A protein surface crowded with carboxylates is an awkward thing to grip. Acidic side chains are comfortable in water, so a binder that covers them has to offer hydrogen bonds or countercharges in exchange, while also fitting the nonpolar patches in between. That was the problem posed by TsgA13, a putative ABC transporter glucose-binding protein from Haloferax volcanii. Every structure here was predicted, and every verdict on binding was computed from those models rather than measured.

The target sequence: TGGDTGDTDDTEASETTASEGTTSGTTTGDVETTDGGGPSEGETVNAAWVYISEIGDLGWSWAHDQARQAVDEQYDWLETEYTEAVAPSDSERVFEQYAQGDVDVIFGTTFGYQDPMYAVAEDYPDTVFEHATGYRTRENMGRYMGRIYEPRYLAGQATGMVTENNTIGYVAAFPIPEVVRSINAMALGARSVNPEATFKVRWVNAWFDPPTAREAANALIDEGCDVIAQEQDSPAAVRAASDAGVWTSGYNAPMGQFGGENYLISPIWDWTEFYGPTLESLHEGSWEADAFWGGMETGVPMLDEWGPNVSQEVKDQVAATEEQILNDELDVWAGSAFEGESDEFLFQEMSSFVEGVEGEVPS

The starting binder, a 123-residue nanobody: QVQLVETGGGLVQPGGSLRLSCTASGFTFRSYRMNWVRQAPGKGLEWLSEISTGGSLTKYADSVKGRFTISRDNAKNTLYLQMNSLQPDDTAVYFCARGSTYYQWGSGTFDYWGQGTQVTVSS

This is the structural model for those sequences.
């Protein structure tokens, strides 16, 4: 008997142990934009990216690196480099090495880089720093993130429309505001079209752990979930749902190939819509530190392609709602406990579930 | 169902301008890189321009660079091509085309096309 023994064709990258963990409630202050460092107008820009995980993970680091490759190809005045699999504890050294060299701008792509980057930015005022997911800034250090909860809400509507059991499973990473926000937005979306929809959450307590993510997905299916969504840096939960013949929505990267006939759609990232303008501003000498918080109108958070068996009715509903979001006619949080909350609260403080999500966020 | 419908073609004198529009439906327009392609009488297809999902990156064929401008309005699901300084050699049917992958900038592959709109440049 020919044995394929395998746990084979797994898209797993190196371990992504960095947690955008417990962002504690740091202050409300908006970034005061000022002129920062950077290259003189019209000169070559040397840019470096620092990633928490390997770029082949089909997750967070992959999405950023796709954008690095795109801007590298686009601009003949741009030279790019990157360092992958950099634990937060090593990141200060990596930032210093780049800042001491020819690098004009350093992009740090995970929350755990905040304090290391903040420290290095003070020592190298002529180097520009941009920090994804953080809340601290300097004259030479900006921050950036996308409102992924907008396409999460839309994917949520799709889950609410296709579920027959009214029970949707969510394979989650860590119980931190970023993840809670995504769960809540997806639940609000689902319940906006199906008030009976409920969500069951299982916490992997890792961004990347394909065996545990697969087990969580299967456990949710065994509990009656007929739709599986996920927030992981791998396609493992999507593959598990597909193997079980269950509808599925992924995250970070297009996952149609892993969801097959049961694929719905995924919230994904196109960081070119941030990196392009940012690098152009550096090349032109106009860059200023800022706190980018872009929604779907920017193109940074978006939806990928619909799965092959998604009905036109679902597509039409999602398209109509998307138009409302883009025209500022729909607040994702309207009617929820979080209606009217500031962007700072949404970013840093959300620690409880909306109606329809079972249980409580772990402490 | 994916549909792409071009409008705005017509007859124009050399040196004139036209603005083409392409209205999209049946898919999530903003999630796709979009392209303009043309076909002159008796010739093959010529790629002209590509625009990224949010419009931050644009790319042009040498034949139209500096004269044509691609843009998009994601709120209206519409792609545009502003064509200036038109010449007789610009006479063609103009198509909008959806890229087959939206993570591969400049791939040159397209999975859905419109019916096209005729642009004729003559005195």
């Amino acid at each position: 008997t020919g044995g394929d023994t395998g746990d084979t064709d797994d898209t797993e990258a190196s371990e992504t142990t960095a947690s955008e963990g417990t962002t504690s409630g740091t202050t409300t202050g908006d970034v005061e934009t000022t002129d920062g460092g950077g290259p003189s107008e019209g000169e070559t820009v040397n840019a470096a990216w620092v990633y928490i995980s390997e770029i082949g993970d089909l997750g967070w680091s992959w999405a950023h690196d796709q954008a690095r490759q795109a801007v590298d190809e686009q601009y003949d005045w741009l030279e790019t480099e990157y360092t992958e699999a950099v634990a937060p504890s090593d990141s200060e050294r990596v930032f210093e090495q780049y800042a001491q060299g020819d690098v004009d701008v350093i992009f740090g792509t995970t929350f755990g880089y905040q304090d290391p980057m903040y420290a290095v930015a003070e020592d190298y005022p002529d180097t520009v720093f941009e920090h994804a997911t953080g809340y601290r800034t300097r004259e030479n250090m900006g921050r950036y993130m996308g409102r992924i909860y907008e396409p999460r809400y839309l994917a949520g509507q799709a889950t609410g429309m296709v579920t027959e059991n009214n029970t949707i499973g969510y394979v989650a990473a860590f119980p931190i505001p970023e993840v809670v926000r995504s769960i809540n937005a997806m639940a609000l979306g689902a319940r906006s079209v199906n008030p009976e929809a409920t969500f069951k959450v299982r916490w992997v307590n890792a961004w990347f752990d394909p065996p545990t993510a697969r087990e969580a997905a299967n456990a949710l299916i065994d509990e009656g979930c007929d739709v599986i969504a996920q927030e992981q840096d791998s396609p493992a939960a999507v593959r598990a749902a597909s193997d079980a013949g269950v509808w599925t929505s992924g995250y970070n990267a297009p996952m149609g190939q892993f969801g097959g006939e049961n694929y719905l759609i995924s919230p994904i990232w196109d960081w070119t819509e941030f990196y392009g303008p940012t690098l152009e501003s550096l090349h032109e000498g106009s860059w200023e530190a800022d706190a980018f918080w872009g929604g779907m109108e920017t193109g940074v958070p978006m939806l990928d392609e619909w799965g092959p068996n998604v009905s036109q009715e679902v597509k039409d509903q999602v398209a109509a709602t998307e138009e409302q979001i883009l025209n500022d006619e729909l607040d994702v949080w309207a009617g929820s406990a979080f209606e009217g909350e500031s962007d700072e609260f949404l970013f840093q403080e959300m620690s409880s579930f909306v109606e329809g999500v079972e249980g409580e966020v772990p402490s | 169902q994916v549909q792409l419908v071009e409008t705005g073609g017509g007859l124009v004198q050399p040196g004139g301008s036209l603005r083409l529009s392409c209205t999209a439906s049946g898919f999530t327009f903003r999630s796709y890189r979009m392209n303009w392609v043309r076909q002159a009488p008796g010739k093959g297809l010529e790629w002209l321009s590509e625009i990224s999902t949010g419009g931050s990156l644009t790319k042009y064929a040498d034949s139209v660079k500096g004269r044509f401008t691609i843009s998009r309005d994601n709120a209206k699901n519409t792609l545009y091509l502003q064509m200036n300084s038109l010449q007789p050699d610009d006479t063609a049917v103009y198509f909008c085309a959806r890229g087959s992958t939206y993570y591969q900038w400049g791939s040159g592959t397209f999975d859905y096309w419109g019916q096209g709109t005729q642009v004729t440049v003559s005195s």

Residues are numbered sequentially along each chain, not by an antibody scheme. At the start, the binder's CDR2 gathered hydrogen bonds around target Glu273, while its Arg30, Lys59 and Arg98 formed salt bridges with target Glu322, Glu73 and Glu305, respectively. Aromatic side chains in CDR3 supplied packing.

The first mutant had lysine in place of Gly54 and leucine in place of Tyr103, and was probably a worse binder. The glycine's backbone had hydrogen-bonded to target Glu273, and the tyrosine had rested against target Trp62, Gln66 and Pro254. The mutant could not be placed reliably, so its contacts were unknown. Crowding in CDR2 or the missing aromatic ring could have been responsible. The starting design remained the running best.

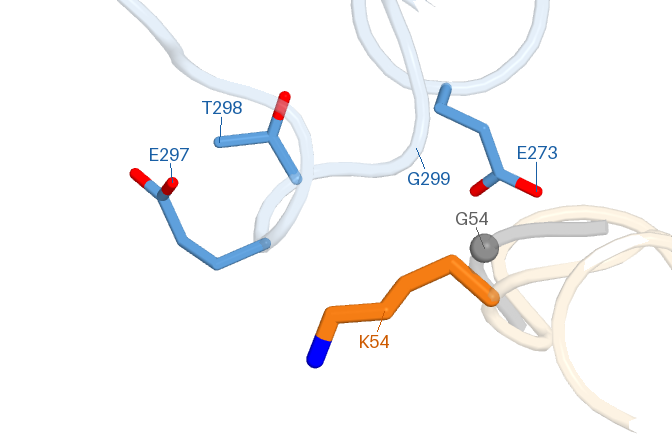
Lysine in place of Gly54 near target Glu273, Glu297, Thr298 and Gly299, with the old residue gray, the new one orange and the target's residues blue. The close-ups each come from a single predicted structure, whose polar contacts are dashed; some don't hold up in repeat predictions, and the text doesn't count them.

Serine in place of Thr7 left predicted affinity about level. Neither side chain engaged the target from this framework position. Elsewhere, binder Arg30 picked up target Met302 and binder Tyr32 let go of target Glu305, among other adjustments that brought no net benefit. The change was dropped.

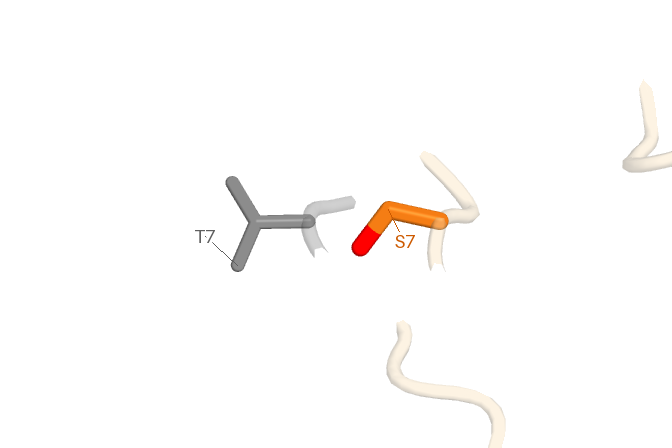
Serine in place of Thr7, with no target residue close enough to draw.

The variant with isoleucine in place of Thr28, valine in place of Leu48 and tryptophan in place of Tyr102 was predicted to bind far better. In CDR1, the threonine had only grazed target Trp306 and Glu322, whereas isoleucine packed against Glu305 and Trp306 and made a backbone hydrogen bond to Glu305. In CDR3, tryptophan kept the tyrosine's contacts with target Pro254 and Ile268 and extended to Met302 and Asp304. Framework position 48 stayed out of the interface. More nonpolar contact in the loops was a plausible explanation, but the pose also shifted, and no change was tested alone. All three entered the running best.

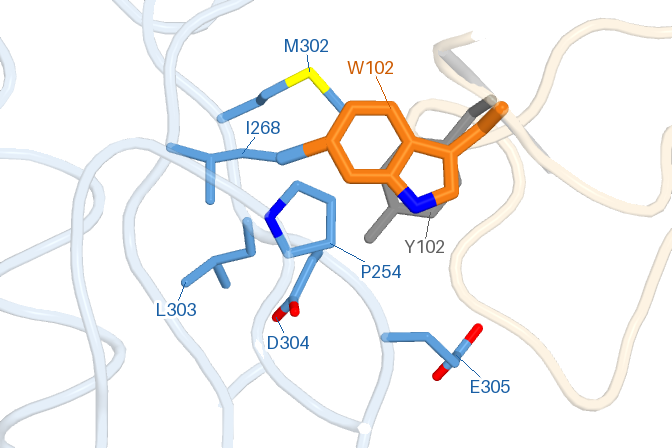
Tryptophan in place of Tyr102, with target residues including Pro254, Ile268, Met302 and Asp304.

The mutant with asparagine in place of Gly106 was expected to bind less avidly than the running best. This CDR3 glycine had just brushed target Glu73, and asparagine hydrogen-bonded to target Asp4 instead. The binder moved, its Ile28 losing the backbone bond to target Glu305 and its Leu57 leaving target Ala70 and Tyr75. The new contacts apparently did not repay those losses, and glycine stayed.

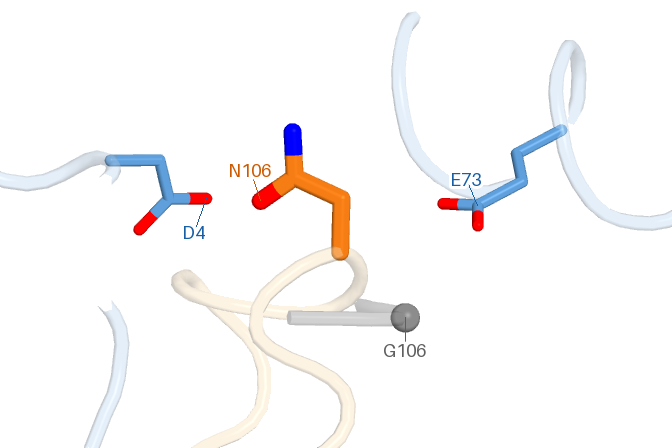
Asparagine in place of Gly106, with target Asp4 and Glu73.

Glutamate in place of Asp89 was probably a neutral change. Neither framework acid held on to the target. In a shifted pose, the binder gained contacts with target Glu322, Thr17 and Ala18, while its Trp102 lost target Pro254, Ile268 and Met302. These may have offset each other, and the running best stood.

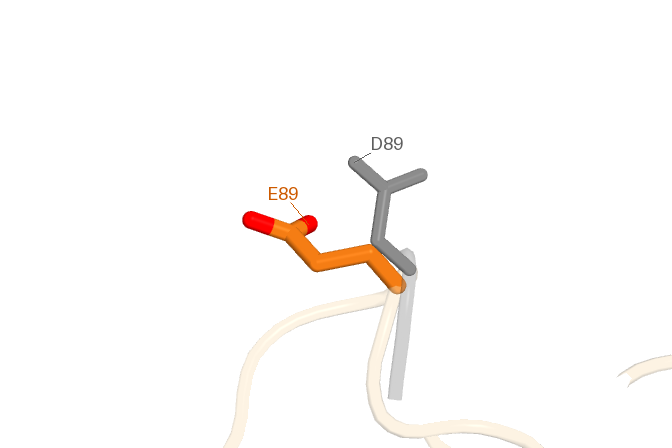
Glutamate in place of Asp89, with no target residue within drawing range.

Tyrosine in place of Phe95 gave roughly equal predicted affinity. With or without the hydroxyl, this framework ring made no lasting target contact. The pose moved and binder Trp102 gained packing against target Trp62, Ala63 and Gln66, a reminder that extra contacts need not improve a prediction. The change was not kept.

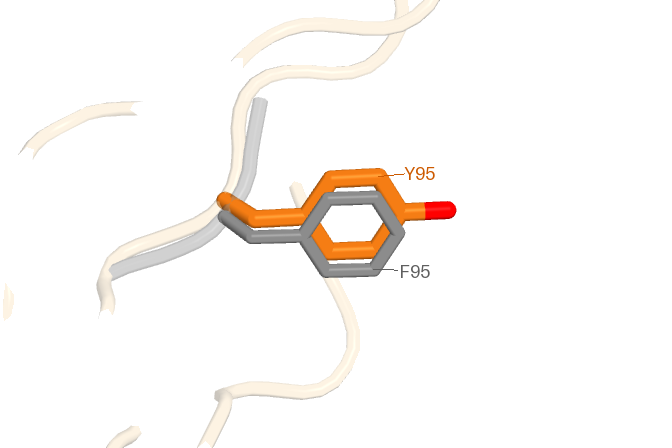
Tyrosine in place of Phe95, with no target residue near enough to show.

With arginine in place of Gln87 and lysine in place of Ser100, the variant was computed to bind far better. Neither position, one in the framework and one in CDR3, contacted the target consistently before or after. The binder nevertheless resettled: its Thr53 gained a hydrogen bond to target Glu273, its Trp102 met target Trp62 and Asp270, and its Tyr103 left target Pro254. Added positive charge may have suited this acidic protein at a distance, though the share of each change was unknown. Both were carried forward.

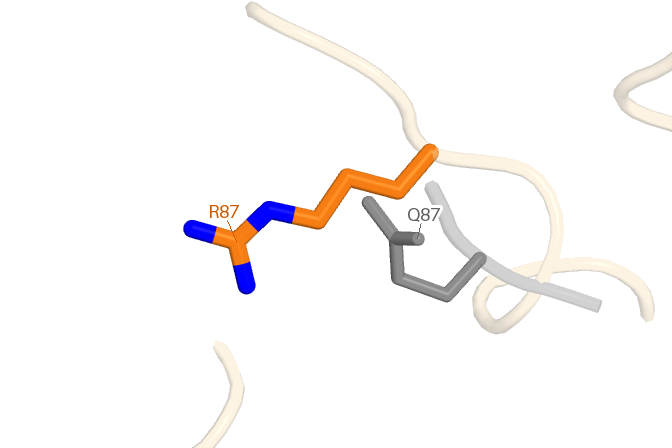
Arginine in place of Gln87, with no target residue close enough to draw.

The mutant with leucine in place of Gln118 was expected to bind much as the running best did. Polar or nonpolar, this framework side chain had no regular partner on the target, and glutamine was retained.

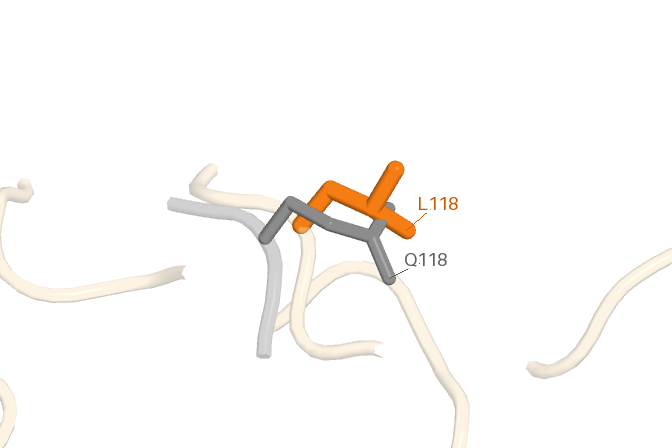
Leucine in place of Gln118, with no target residue within drawing range.

Combining serine in place of Thr7, aspartate in place of Thr109 and leucine in place of Gln118 was probably neutral too. None of these positions, even 109 in CDR3, made a stable target contact in either form. An added acid was tolerated here, suggesting that net charge was not the whole story. None of the changes was adopted.

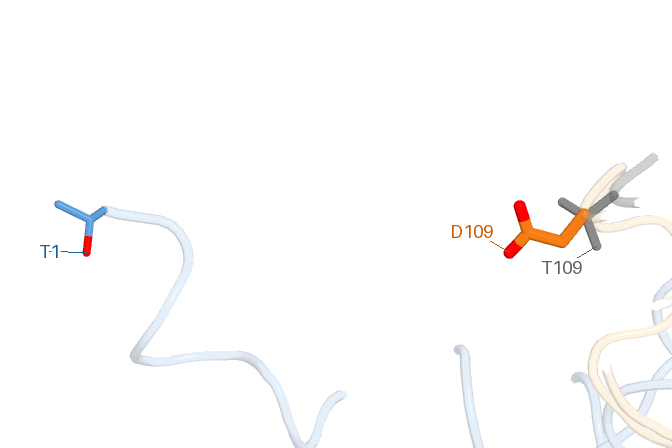
Aspartate in place of Thr109, with target Thr1.

Glutamate in place of Gln1, together with serine in place of Tyr112, brought a predicted loss of affinity. Neither position gripped the target before or after. Elsewhere, binder Thr53 lost its backbone bond to target Glu273 and binder Trp105 came off target Glu73 and Gln74, while contacts appeared near the target's N-terminus. Removing the tyrosine may have left CDR3 less supported, or the new acid may have been repelled. The pair was discarded.

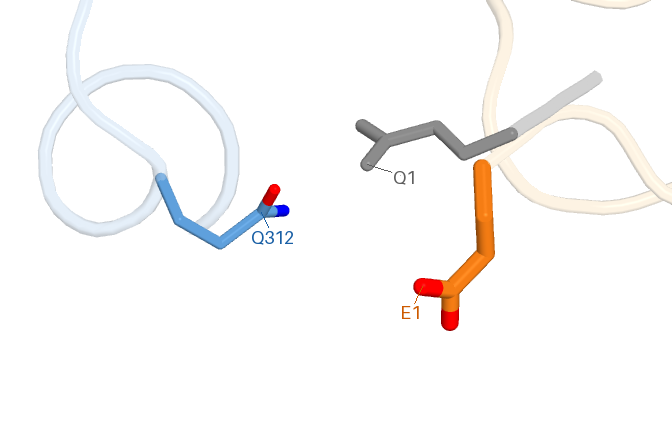
Glutamate in place of Gln1, with target Gln312.

The variant with lysine in place of Ile28 was predicted to bind far worse. Lysine formed a salt bridge with target Glu322 and leaned on Leu303, but gave up isoleucine's packing against Glu305 and Trp306 and its backbone bond to Glu305. Because this change came alone, it showed that the position mattered. A snug nonpolar fit seemed to be worth more here than an ion pair, which has to compete with water. Isoleucine stayed.

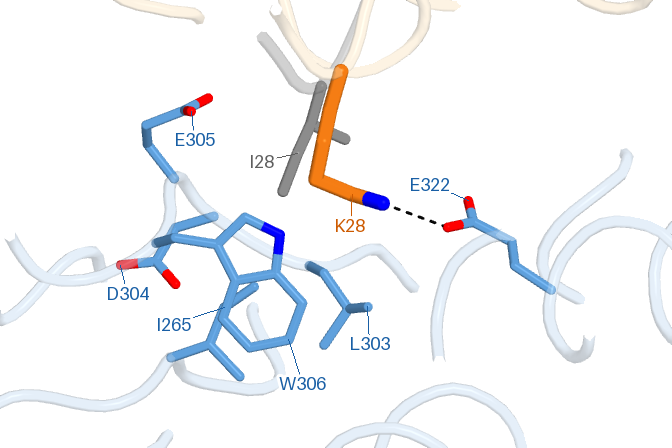
Lysine in place of Ile28, with target residues including Leu303, Glu305, Trp306 and Glu322.

The mutant with glutamate in place of Asp89 and lysine in place of Arg98 was expected to bind more avidly than the running best. Arg98, in CDR3, had by now lost its original salt bridge, and neither position held the target before or after, so the contacts did not explain the gain. Glu89 had been neutral alone, which hinted at the lysine, but that test used an earlier design. Both changes joined the running best.

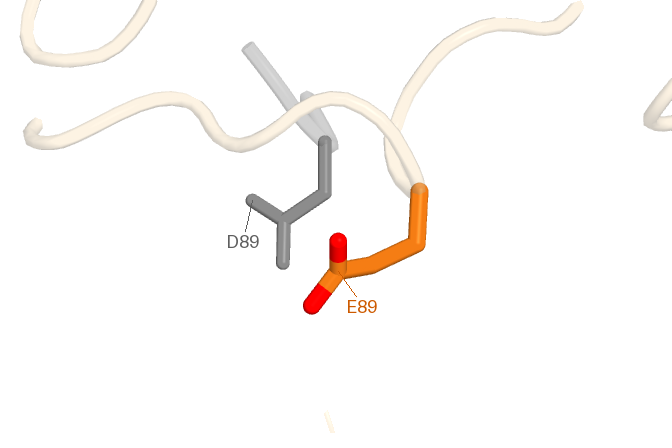
Glutamate in place of Asp89, with no target residue near enough to show.

Arginine in place of Phe27, tryptophan in place of Arg30 and arginine in place of Gly55 probably made a far worse binder. Arg30 had paired with target Glu322 and lain against Leu326, while Phe27 and Gly55 had skimmed target Glu305 and Glu273, respectively. No trustworthy pose emerged for the mutant. Losing the salt bridge, removing an aromatic support from CDR1 and restricting the CDR2 turn were all possible causes, and all three changes were dropped.

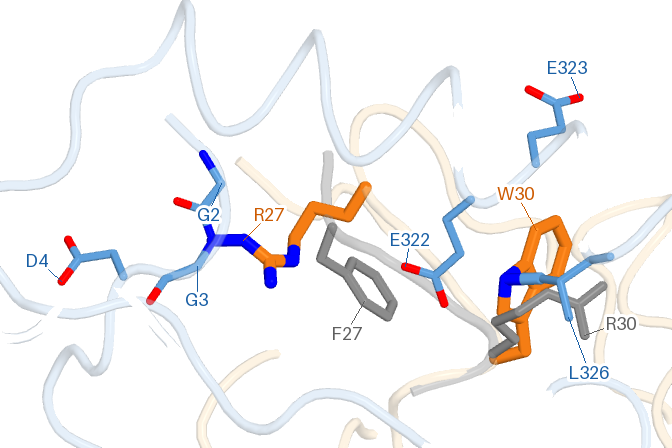
Tryptophan in place of Arg30 and arginine in place of Phe27, with the old binder laid onto the new pose near target Asp4, Glu322, Glu323 and Leu326.

Tyrosine in place of Ile28 with histidine in place of Gly106 produced a large predicted loss of affinity. Tyrosine kept the backbone bond to target Glu305 and hydrogen-bonded to Glu322, but its packing moved from Glu305 and Trp306 to Leu303 and Glu322. Histidine turned glycine's glancing contact with target Glu73 into a hydrogen bond, while the pose shifted and binder Leu57 left target Ala70 and Tyr75. These losses echoed the earlier single changes at each position, so either could have contributed. Neither was kept.

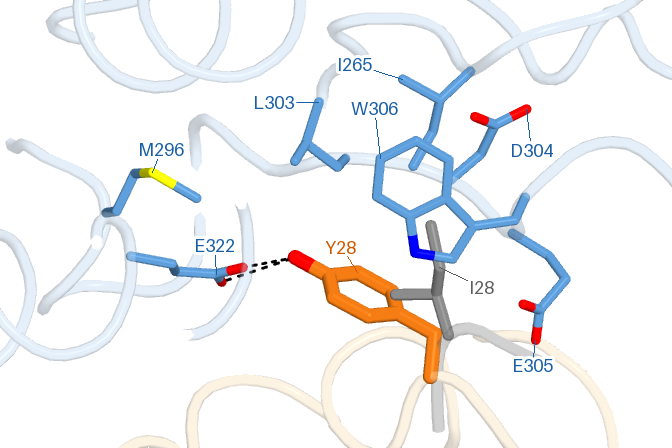
Tyrosine in place of Ile28, with target residues including Leu303, Glu305, Trp306 and Glu322.

The best design overall carried Ile28, Val48, Arg87, Glu89, Lys98, Lys100 and Trp102. It was predicted to bind far better than the start, with a confidently modelled interface.

Its sequence: QVQLVETGGGLVQPGGSLRLSCTASGFIFRSYRMNWVRQAPGKGLEWVSEISTGGSLTKYADSVKGRFTISRDNAKNTLYLQMNSLRPEDTAVYFCAKGKTWYQWGSGTFDYWGQGTQVTVSS

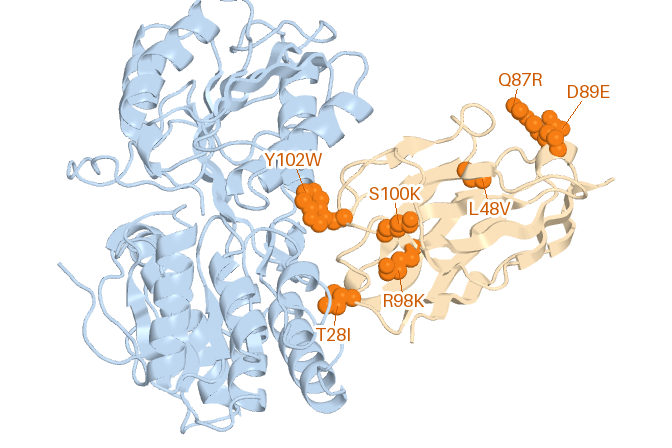
The whole final complex, with the target pale blue, the binder pale orange and the side chains that differ from the start as orange spheres.

The predictions favored a binder that spread its grip across all three loops. In CDR1, that meant a branched nonpolar side chain at 28 against target Glu305 and Trp306, alongside an arginine at 30 paired with target Glu322. In CDR2, the small residues Ser52, Thr53, Gly54 and Ser56 hydrogen-bonded to target Glu273, Leu57 covered the patch around target Ala70 and Tyr75, and Lys59 met target Glu73. In CDR3, aromatic rings at 102 and 103 lay against target Trp62 and Gln66, and another at 105 against Ala70, Glu73 and Gln74. Most of these positions were never varied alone, so their roles rested on the modelled contacts.

Outside the interface, the predictions favored basic residues at 87 and 100 as a pair, and Glu89 together with Lys98. They argued against lysine at 28 and, less directly, tyrosine there, against enlarging Gly106, and against the combinations that replaced CDR2 glycines or removed aromatic residues from the loops. Even on so acidic a target, a new salt bridge or hydrogen bond was a poor predicted trade when it came at the cost of the packing around binder Ile28 or Leu57.